# Minibinder variants against a Bacillota HTH cro/C1-type protein

The target is an HTH cro/C1-type domain-containing protein from Bacillota, possibly just one domain of it. Its site spans a helical surface and an adjoining loop, mixing small hydrophobic side chains with polar and often positively charged ones.

Target sequence: MAIGERIHHFRLLRGFTQKYLGQQLGFSESQADVRIAQYEKGARSPKENYLNALADIFEISPHALAVPDIDSYVGLMHTLFTLEDLYGLHIGEIDGELCLRLDKSKGTTYLSMFDMFHAWQEQAEKLKSGEITQEEYDQWRYNYPKNDK

Starting minibinder, 92 residues: GLSEEELREAMKEKVRPYADFYGMEEESVSAMANSIVDMLLKEGGDELLDEWFRTYLLGKDGDDVFDEEGRRKNREQEKAIREFLEEYRLSQ

Predicted complex (target, then binder):
């Protein structure tokens, strides 16, 4: 399901029809839109070669398509719990506001997480200030970790 | 019997529940229906239809990538199309 939503998102971002996208993957004119519709519904999962081809067509990292199954709140919460178990990203509170926090007790994991989140924060601030465009911000995120700027 | 034009319009209505389930647009509904009819009318078209059902509609190309609801919907659609085509052939 979640990968289907990602394919739909990037297809709309590029302005592609389902038929055009399926033809770019090499599906016949008679089947191109059906295959993409099946992928986007989440009922059919693309094989690795099609996943990589989609990423190339969208000019993004395959990791931007192959995300965890977070298309439900239950799936989202268990993904967050897994991030806590593995990386220490946990729920907290600052000035009465709920927030996710890094765990300094994780040592080198904390330092890596801090560096990655700080880089993300810098890009977000550049977007807010107008230093970069939405397209530039998206290109940075969707091709992460290729740090083009 | 149905004319070719009537066959294409009737097939469009047979595929519509499938297209609605997958969120396909009206243009795609028409294209899918016409492709199925084109395969039916060609010499050797039954093999083309079987391949289409097996690989693209049912996902039986050696990879089980459909969830249960999708597999059920695909089988319902295959049954509906095959029954309609059988009726058409008998009306010839």
């Amino acid at each position: 399901m979640a990968i289907g939503e990602r394919i739909h998102h990037f297809r709309l971002l590029r302005g592609f029809t389902q038929k055009y996208l399926g033809q770019q993957l090499g599906f016949s004119e008679s089947q191109a839109d059906v295959r993409i519709a099946q992928y986007e519904k989440g009922a059919r999962s693309p094989k690795e070669n099609y996943l990589n081809a989609l990423a190339d067509i969208f000019e993004i990292s395959p990791h931007a398509l192959a995300v965890p199954d977070i298309d439900s709140y239950v799936g989202l919460m268990h993904t967050l719990f897994t991030l806590e178990d593995l990386y220490g990203l946990h729920i907290g509170e600052i000035d009465g506001e709920l927030c996710l926090r890094l765990d300094k007790s994780k040592g080198t994991t904390y330092l890596s997480m801090f560096d990655m989140f700080h880089a993300w924060q810098e890009q977000a601030e550049k977007l807010k200030s107008g230093e970069i465009t939405q397209e530039e911000y998206d290109q940075w995120r969707y091709n992460y970790p290729k740090n083009d700027k | 019997g149905l004319s070719e034009e009537e066959l294409r319009e009737a097939m469009k209505e047979k595929v519509r529940p499938y297209a609605d389930f997958y969120g396909m647009e009206e243009e795609s509904v028409s294209a899918m229906a016409n492709s199925i009819v084109d395969m039916l009318l060609k010499e050797g078209g039954d093999e083309l239809l079987d391949e289409w059902f097996r690989t693209y509609l049912l996902g039986k190309d050696g990879d089980d990538v459909f969830d249960e609801e999708g597999r059920r919907k695909n089988r319902e659609q295959e049954k509906a199309i095959r029954e309609f085509l059988e009726e058409y052939r008998l009306s010839q």

Nothing here is measured: all structures and binding effects are a model's predictions.

At the start, binder Tyr18, Phe21, Tyr22 and Met24 cover target Val34, Ala37, Gln38 and Lys41. The binder's third helix meets target Gln31, and the loop after it runs along the target from Ala43 to Lys47. Mutations always refer to the binder. Each candidate is built from and compared with the reference, the best design so far.

## 1. Candidate p.Ala31Leu/p.Asp64Glu/p.Phe66Met/p.Gly70Ala

In the binder's loop, Asp64 has no stable partner, while Phe66 rests against target Gln38, Ala43 and Arg44. Ala31 in helix 2 grazes target Asp33, and Gly70 in helix 4 grazes target Ala43.

Predicted binding is greatly improved, and this candidate becomes the reference. Glu64 forms a salt bridge with target Arg44, hydrogen-bonds to target Tyr39 and the Lys47 backbone, and lies against target Tyr50. Ala70 meets target Ala43, Met66 keeps phenylalanine's partners, and Leu31 makes no lasting contact. Glutamate's extra methylene plausibly brings its charge within reach of the basic loop, though its contribution is not isolated.

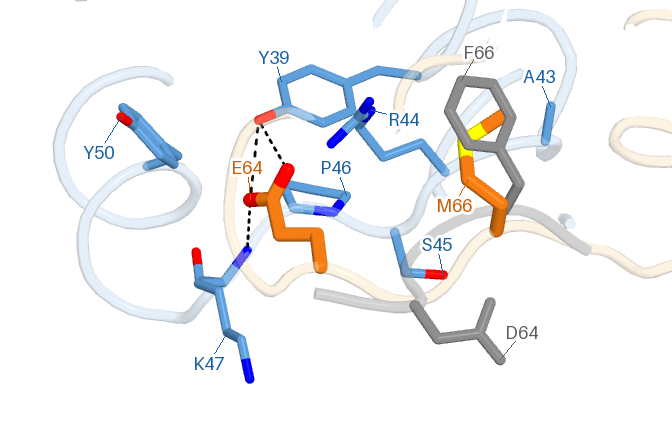
The p.Asp64Glu/p.Phe66Met positions, with the old binder overlaid on the new pose, old side chains gray, new ones orange, and target residues including Tyr39, Arg44 and Lys47 blue. The close-ups each come from a single predicted structure, whose polar contacts are dashed; the text goes by what most predictions agree on, which may be fewer bonds.

## 2. Candidate p.Tyr56Val/p.Met66Phe

Binder Tyr56, in helix 3, hydrogen-bonds to target Asp33 and touches target Ser30, Gln31 and Val34. Met66 covers target Gln38, Ala43 and Arg44.

Predicted binding is reduced, so the reference stays. Val56 gains backbone hydrogen bonds to target Gln38 and Arg44 but loses target Ser30 and Asp33. Since Phe66 keeps methionine's partners, the missing tyrosine ring and hydroxyl are the likelier cause.

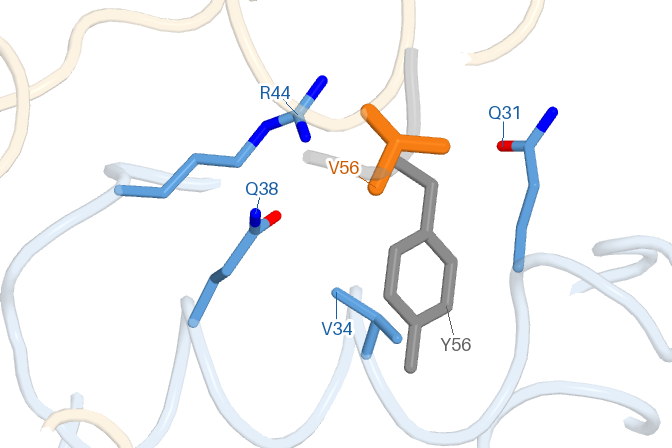
Mutation p.Tyr56Val beside target Gln31, Val34, Gln38 and Arg44, with the old binder overlaid on the new pose.

## 3. Candidate p.Leu31Ser/p.Met66Phe

Binder Leu31 has no lasting target contact, and Met66 lies against target Gln38, Ala43 and Arg44.

This pair improves predicted binding and is carried forward as the reference. Ser31 also lacks a partner, Phe66 covers the same patch, and binder Val65 regains a backbone hydrogen bond to target Ser45 seen in the starting design. The rigid ring may steady the loop, or serine may suit a position with no target surface to bury.

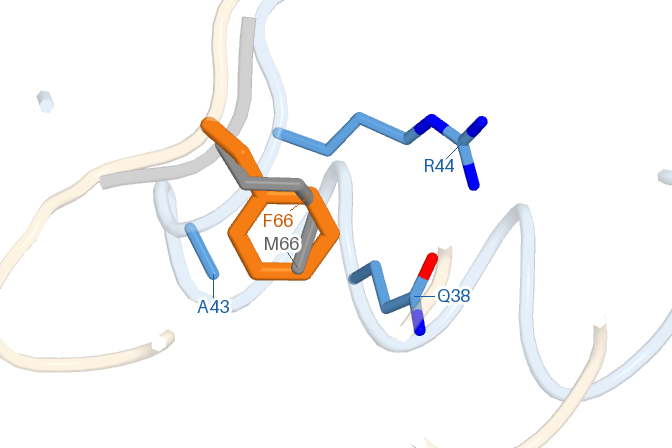
Mutation p.Met66Phe against target Gln38, Ala43 and Arg44.

## 4. Candidate p.Tyr18Gln/p.Leu57Ser/p.Glu64Trp/p.Val65Asn

Binder Tyr18, in helix 1, touches target Val34 and hydrogen-bonds to target Gln38, which Leu57 only brushes. Glu64 bonds to target Tyr39, Arg44 and Lys47, and Val65 to target Ser45.

Predicted binding is sharply reduced, and the pose moves. Gln18 disengages, while Ser57 and Asn65 make only glancing contacts. Trp64 touches target Lys47 and pairs backbones with target Ser45, but cannot form a salt bridge. Weakening two separate anchors probably lets the binder slip.

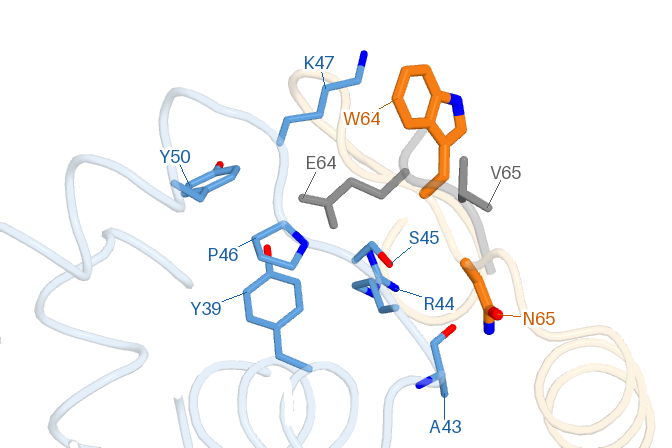
Mutations p.Glu64Trp/p.Val65Asn near target Tyr39, Arg44, Ser45 and Lys47.

## 5. Candidate p.Ser28Asn/p.Tyr56Gln/p.Glu64Ser/p.Ala70Ser

Binder Ser28 and Tyr56 both hydrogen-bond to target Asp33. Glu64 pairs with target Arg44, and Ala70 sits on target Ala43.

The combination greatly reduces predicted binding and leaves no reliable pose from which to read contacts. Serine lacks glutamate's reach and charge, which may compound the disturbance around target Asp33.

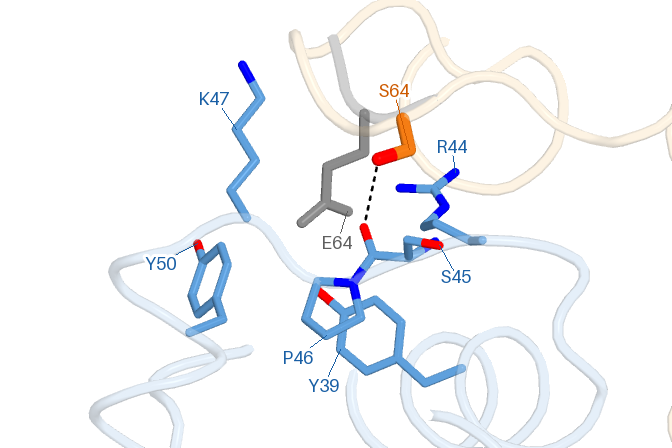
Mutation p.Glu64Ser with target Tyr39, Arg44, Lys47 and Tyr50.

## 6. Candidate p.Phe21Gln/p.Gly23Asn/p.Met24Tyr/p.Val65Ser

Binder Phe21 lies against target Lys41, and Met24 covers target Asp33, Val34 and Ala37. The Gly23 and Val65 backbones bond to target Gln18 and Ser45, respectively.

Here predicted binding is much reduced. Gln21 scarcely reaches target Lys41, although Asn23 now touches it. Tyr24 and Ser65 add hydrogen bonds to the target's Val34 backbone and Ser45, but binder Ser28 and Tyr56 lose theirs to target Asp33. The bulkier side chains may unsettle neighbouring contacts by more than the new bonds repay.

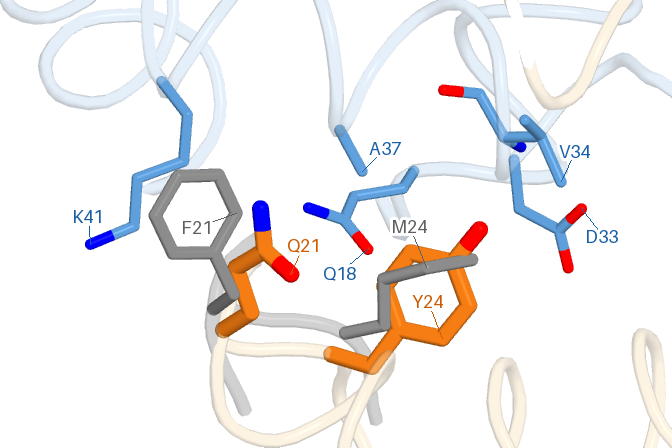
Mutations p.Phe21Gln/p.Met24Tyr near target Asp33, Val34, Ala37 and Lys41.

## 7. Candidate p.Met11Ala/p.Met24Leu/p.Glu64Phe/p.Phe66Gln

Binder Met11 has no regular target partner, while Met24 covers the patch around target Val34. Glu64 and Phe66 both contact target Arg44.

Predicted binding is strongly reduced, and the binder cannot be placed with confidence. Removing both the charge at 64 and the ring at 66 plausibly undoes the loop's grip.

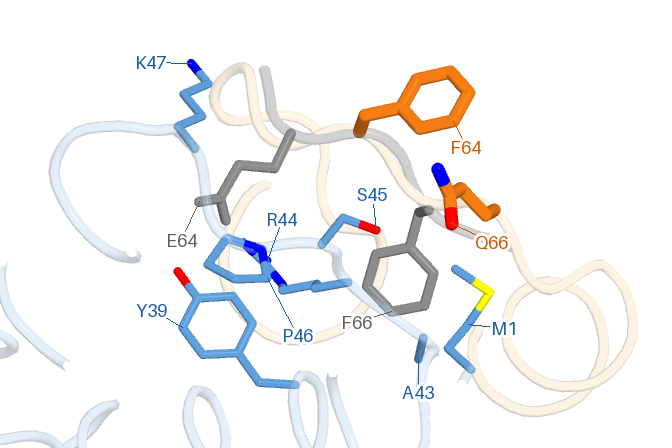
Mutations p.Glu64Phe/p.Phe66Gln with target Tyr39, Ala43, Arg44 and Lys47.

## 8. Candidate p.Gly23Gln/p.Gly59Asp

Both glycines sit in binder loops. Gly23 bonds through its backbone to target Gln18, and Gly59 skims target Gln38 and Arg44.

Replacing them greatly reduces predicted binding. Gln23 only grazes target Gln18, Asp59 finds no partner, and binder Asp61 loses its salt bridge and backbone bond to target Arg44. Glycine may permit turns that other residues strain, so an extra acid need not help even near a basic patch.

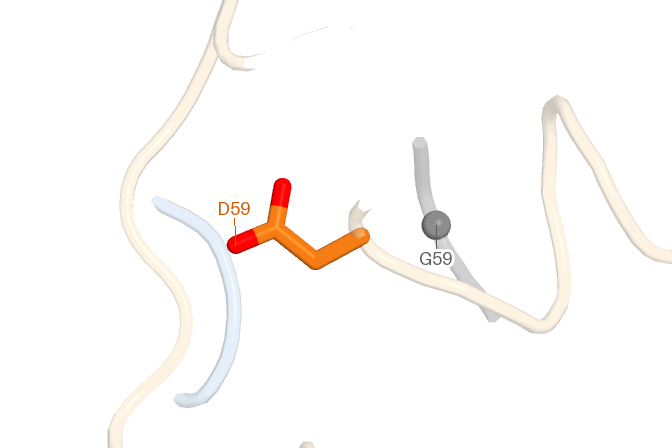
Mutation p.Gly59Asp, with the old binder overlaid on the new pose and no target residue near enough to draw.

## 9. Candidate p.Phe21Tyr/p.Gly23Asp/p.Met24Leu/p.Ala70Ser

Binder Phe21, Gly23 and Ala70 contact target Lys41, Gln18 and Ala43, respectively. Met24 spans target Asp33, Val34 and Ala37.

Predicted binding is reduced by a wide margin. Tyr21 and Ser70 preserve the old contacts, but Asp23 has none, and Leu24 retains only target Ala37. This points toward positions 23 and 24, where a flexible turn and a long, unbranched side chain may fit best.

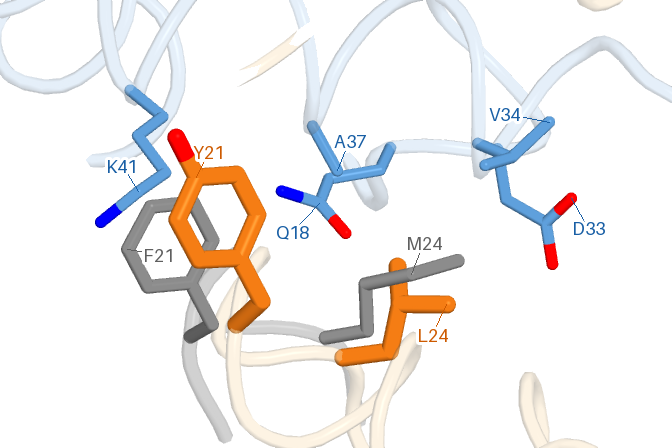
Mutations p.Phe21Tyr/p.Met24Leu beside target Asp33, Val34, Ala37 and Lys41.

## 10. Candidate p.Phe21Tyr/p.Thr55Glu/p.Tyr56Val/p.Phe66Asn

Binder Phe21 meets target Lys41, and Thr55 brushes target Gln31. Tyr56 engages target Asp33 and Val34, while Phe66 covers target Gln38, Ala43 and Arg44.

The result is greatly reduced predicted binding and a displaced pose. Tyr21 holds its contacts, but Glu55, Val56 and Asn66 make only backbone hydrogen bonds. These probably cannot replace the packing of the rings at 56 and 66.

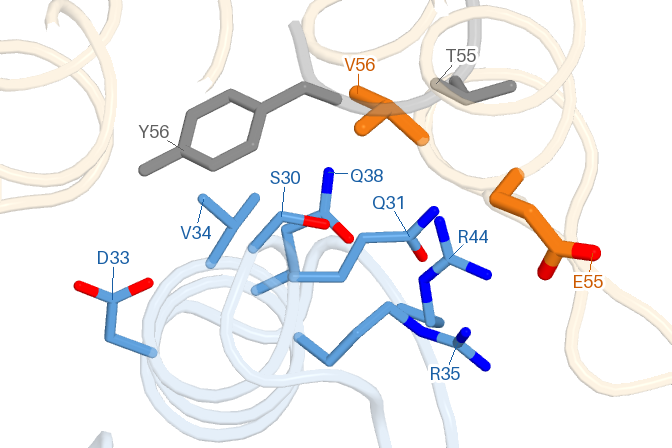
Mutations p.Thr55Glu/p.Tyr56Val near target Gln31, Asp33, Gln38 and Arg44.

## 11. Candidate p.Thr55Val/p.Gly59Ala/p.Asp63Gly/p.Glu64Asp

Binder Thr55 and Gly59 touch the target only lightly. Asp63 and Glu64 form salt bridges with target Lys47 and Arg44, respectively.

Predicted binding is severely reduced, with no trustworthy pose. Deleting one acid and shortening another may weaken pairing with the target's basic loop, and moving a glycine could also reshape the binder's loop.

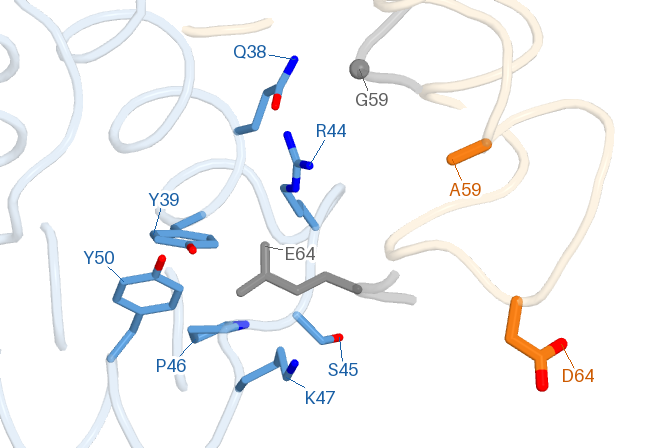
Mutations p.Gly59Ala/p.Glu64Asp overlaid on the reference pose, near target Gln38, Tyr39, Arg44 and Lys47.

## 12. Candidate p.Tyr56Leu/p.Val65Phe

Binder Tyr56 bonds to target Asp33 and leans on target Val34. Val65 pairs backbones with target Ser45.

Together the mutations greatly reduce predicted binding. Leu56 lies against target Gln31, Val34 and Arg35, but has no hydroxyl for target Asp33, and Phe65 loses the backbone pairing. The added hydrophobic contact seems a poor exchange for those hydrogen bonds.

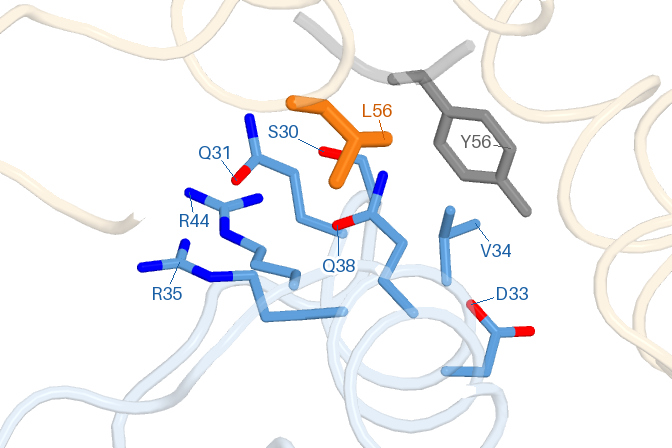
Mutation p.Tyr56Leu among target Gln31, Asp33, Val34 and Arg35.

## 13. Candidate p.Tyr56Asn/p.Gly59Gln

In the reference, Tyr56 reaches target Asp33 and Val34, while Gly59 lightly contacts target Gln38 and Arg44.

Predicted binding is much reduced. Asn56 touches target Gln31 and Val34 without bonding to target Asp33, and Gln59 has no stable contact. Binder Asp61 loses its salt bridge to target Arg35 and its backbone bond to target Arg44. Asparagine is probably too short to replace tyrosine, and glutamine may distort the loop.

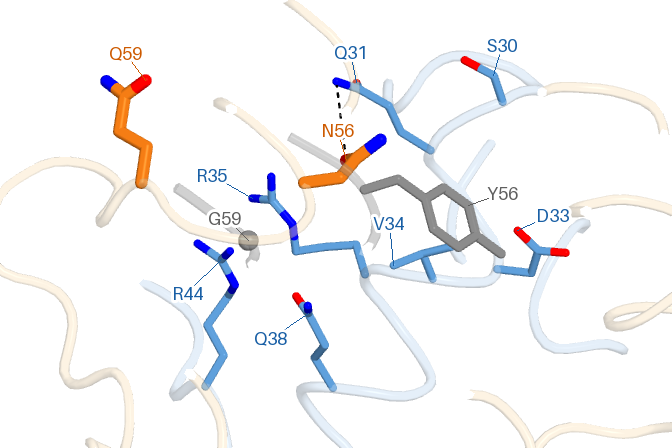
Mutations p.Tyr56Asn/p.Gly59Gln with target Asp33, Val34, Arg35 and Arg44.

## 14. Candidate p.Phe21Tyr/p.Gly23Asp/p.Tyr56Leu/p.Glu64Pro

Binder Phe21, Gly23 and Tyr56 hydrogen-bond to target Lys41, Gln18 and Asp33, respectively. Glu64 links target Tyr39, Arg44 and Lys47.

This set sharply reduces predicted binding and alters the pose. Tyr21 keeps target Lys41, Asp23 gains a salt bridge to it, and Leu56 touches target Gln31 and Val34. Pro64 has no steady partner. The new ion pair apparently cannot offset the lost glutamate and tyrosine bonds.

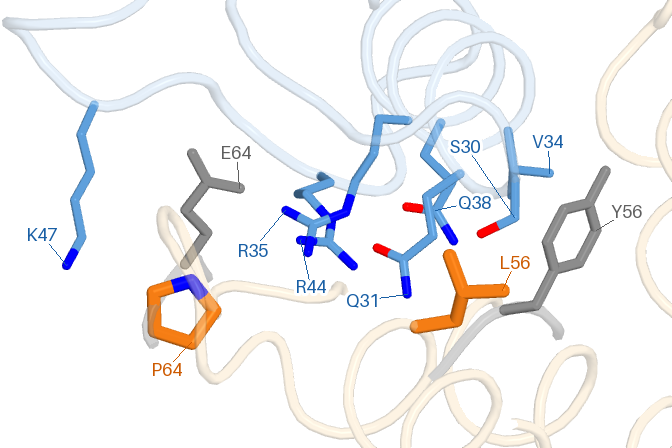
Mutations p.Tyr56Leu/p.Glu64Pro near target Gln31, Val34, Arg44 and Lys47.

## 15. Candidate p.Met24Leu/p.Tyr56Leu/p.Glu64Pro/p.Phe66Gln

Binder Met24 and Tyr56 share target Asp33 and Val34, while Glu64 and Phe66 share target Arg44.

Predicted binding is heavily reduced. Both leucines touch target Val34 but miss target Asp33. Pro64 makes only faint contact, Gln66 has just a backbone bond to target Ala43, and binder Asp63 switches from target Lys47 to target Arg35 and Arg44. The loop appears to rearrange without recovering its packing.

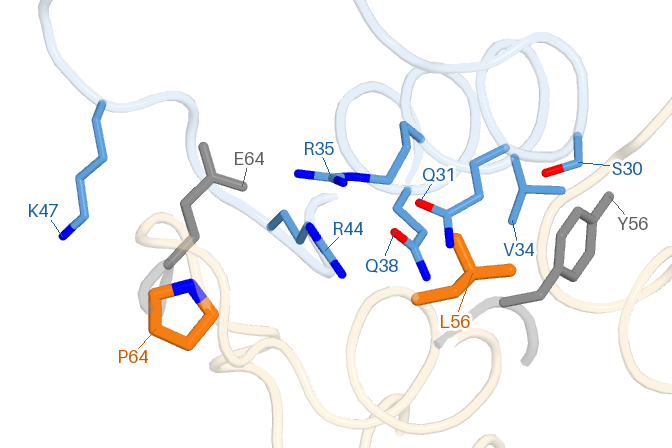
Mutations p.Tyr56Leu/p.Glu64Pro with target Val34, Arg35, Gln38 and Arg44.

## 16. Candidate p.Leu57Phe/p.Asp63Asn/p.Glu64Met/p.Val65Ile

Binder Leu57 grazes target Gln38. Asp63, Glu64 and Val65 bond to target Lys47, Arg44 and Ser45, respectively.

Predicted binding is greatly reduced, and no dependable pose emerges. Asparagine and methionine roughly preserve the acids' sizes, so lost charge is a reasonable explanation, although the larger residues at 57 and 65 may contribute.

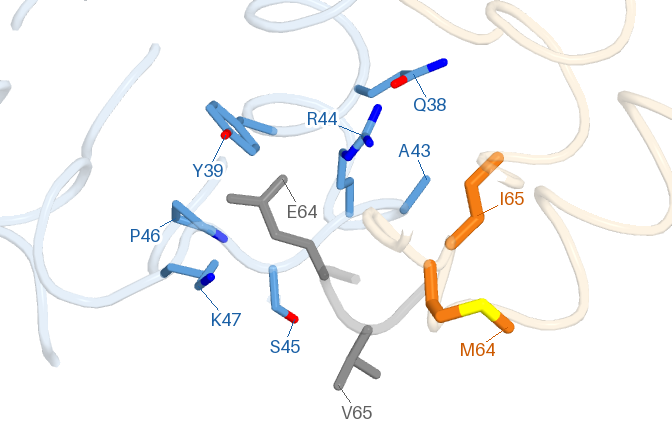
Mutations p.Glu64Met/p.Val65Ile overlaid on the reference pose, beside target Tyr39, Arg44, Ser45 and Lys47.

## 17. Candidate p.Phe21Tyr/p.Asn34Asp/p.Leu40Phe/p.Phe66Gln

Binder Phe21 contacts target Lys41, and Phe66 covers target Gln38, Ala43 and Arg44. Asn34 and Leu40, in binder helix 2, have no persistent target contacts.

The candidate shows strongly reduced predicted binding and a shifted pose. Tyr21 keeps its partner, Asp34 and Phe40 gain none, and Gln66 makes only a backbone bond to target Ala43. Lost ring packing is a likely cause, though the helix 2 mutations could act through the fold.

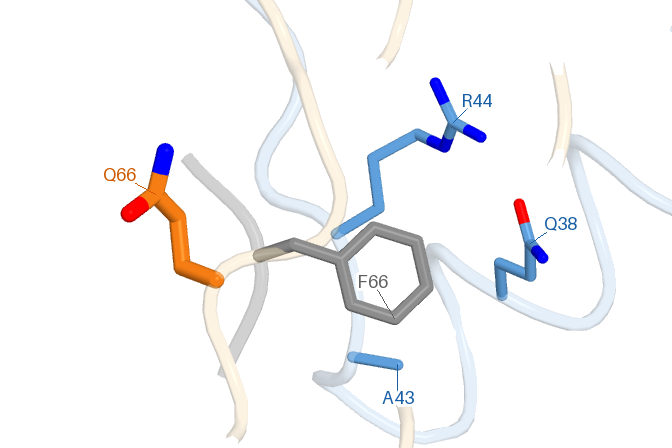
Mutation p.Phe66Gln beside target Gln38, Ala43 and Arg44.

## The best design and what the target wants

Candidate 3 ranks highest, with predicted binding greatly improved over the start. Its net mutations are p.Ala31Ser/p.Asp64Glu/p.Gly70Ala, and its interface is modelled with confidence.

Final sequence: GLSEEELREAMKEKVRPYADFYGMEEESVSSMANSIVDMLLKEGGDELLDEWFRTYLLGKDGDEVFDEEARRKNREQEKAIREFLEEYRLSQ

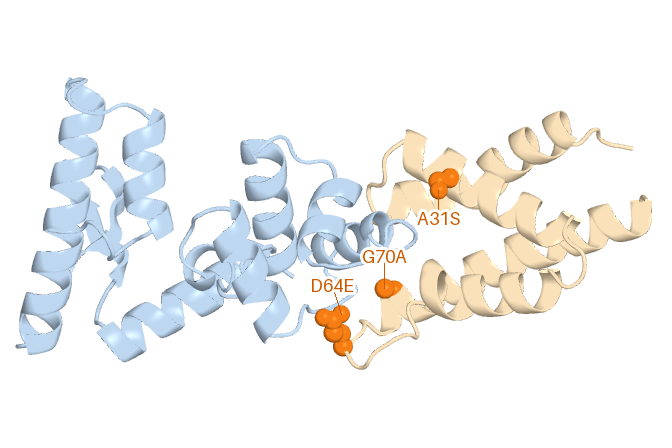
The whole final complex, with the target pale blue, the binder pale orange and side chains that differ from the start as orange spheres.

Because every candidate combines mutations, preferences at single positions are inferences. The predictions favor an acidic binder loop against the target's basic residues. Glu64 supplies both length and charge to engage target Tyr39, Arg44 and Lys47. Binder Asp61 pairs with target Arg35 and Arg44, and Asp63 with target Lys47. Alongside them, the predictions favor a large hydrophobic residue at binder position 66, phenylalanine in the best design, and a small Ala70 against target Ala43. The backbones of binder Val65 and Asp67 bond to target Ser45 and Ala43.

On the helical surface, the favored binder has Tyr56 and Ser28 offering hydroxyls to target Asp33, and a flexible Met24 across target Val34 and Ala37. Its aromatic Tyr18, Phe21 and Tyr22 cover the surface around target Gln38 and Lys41.

The predictions disfavor combinations that shorten or neutralize binder Glu64, replace Tyr56 or Met24, put a polar amide at 66, or add side chains to the loop glycines at 23 and 59. In these candidates, new contacts elsewhere do not make up for such losses.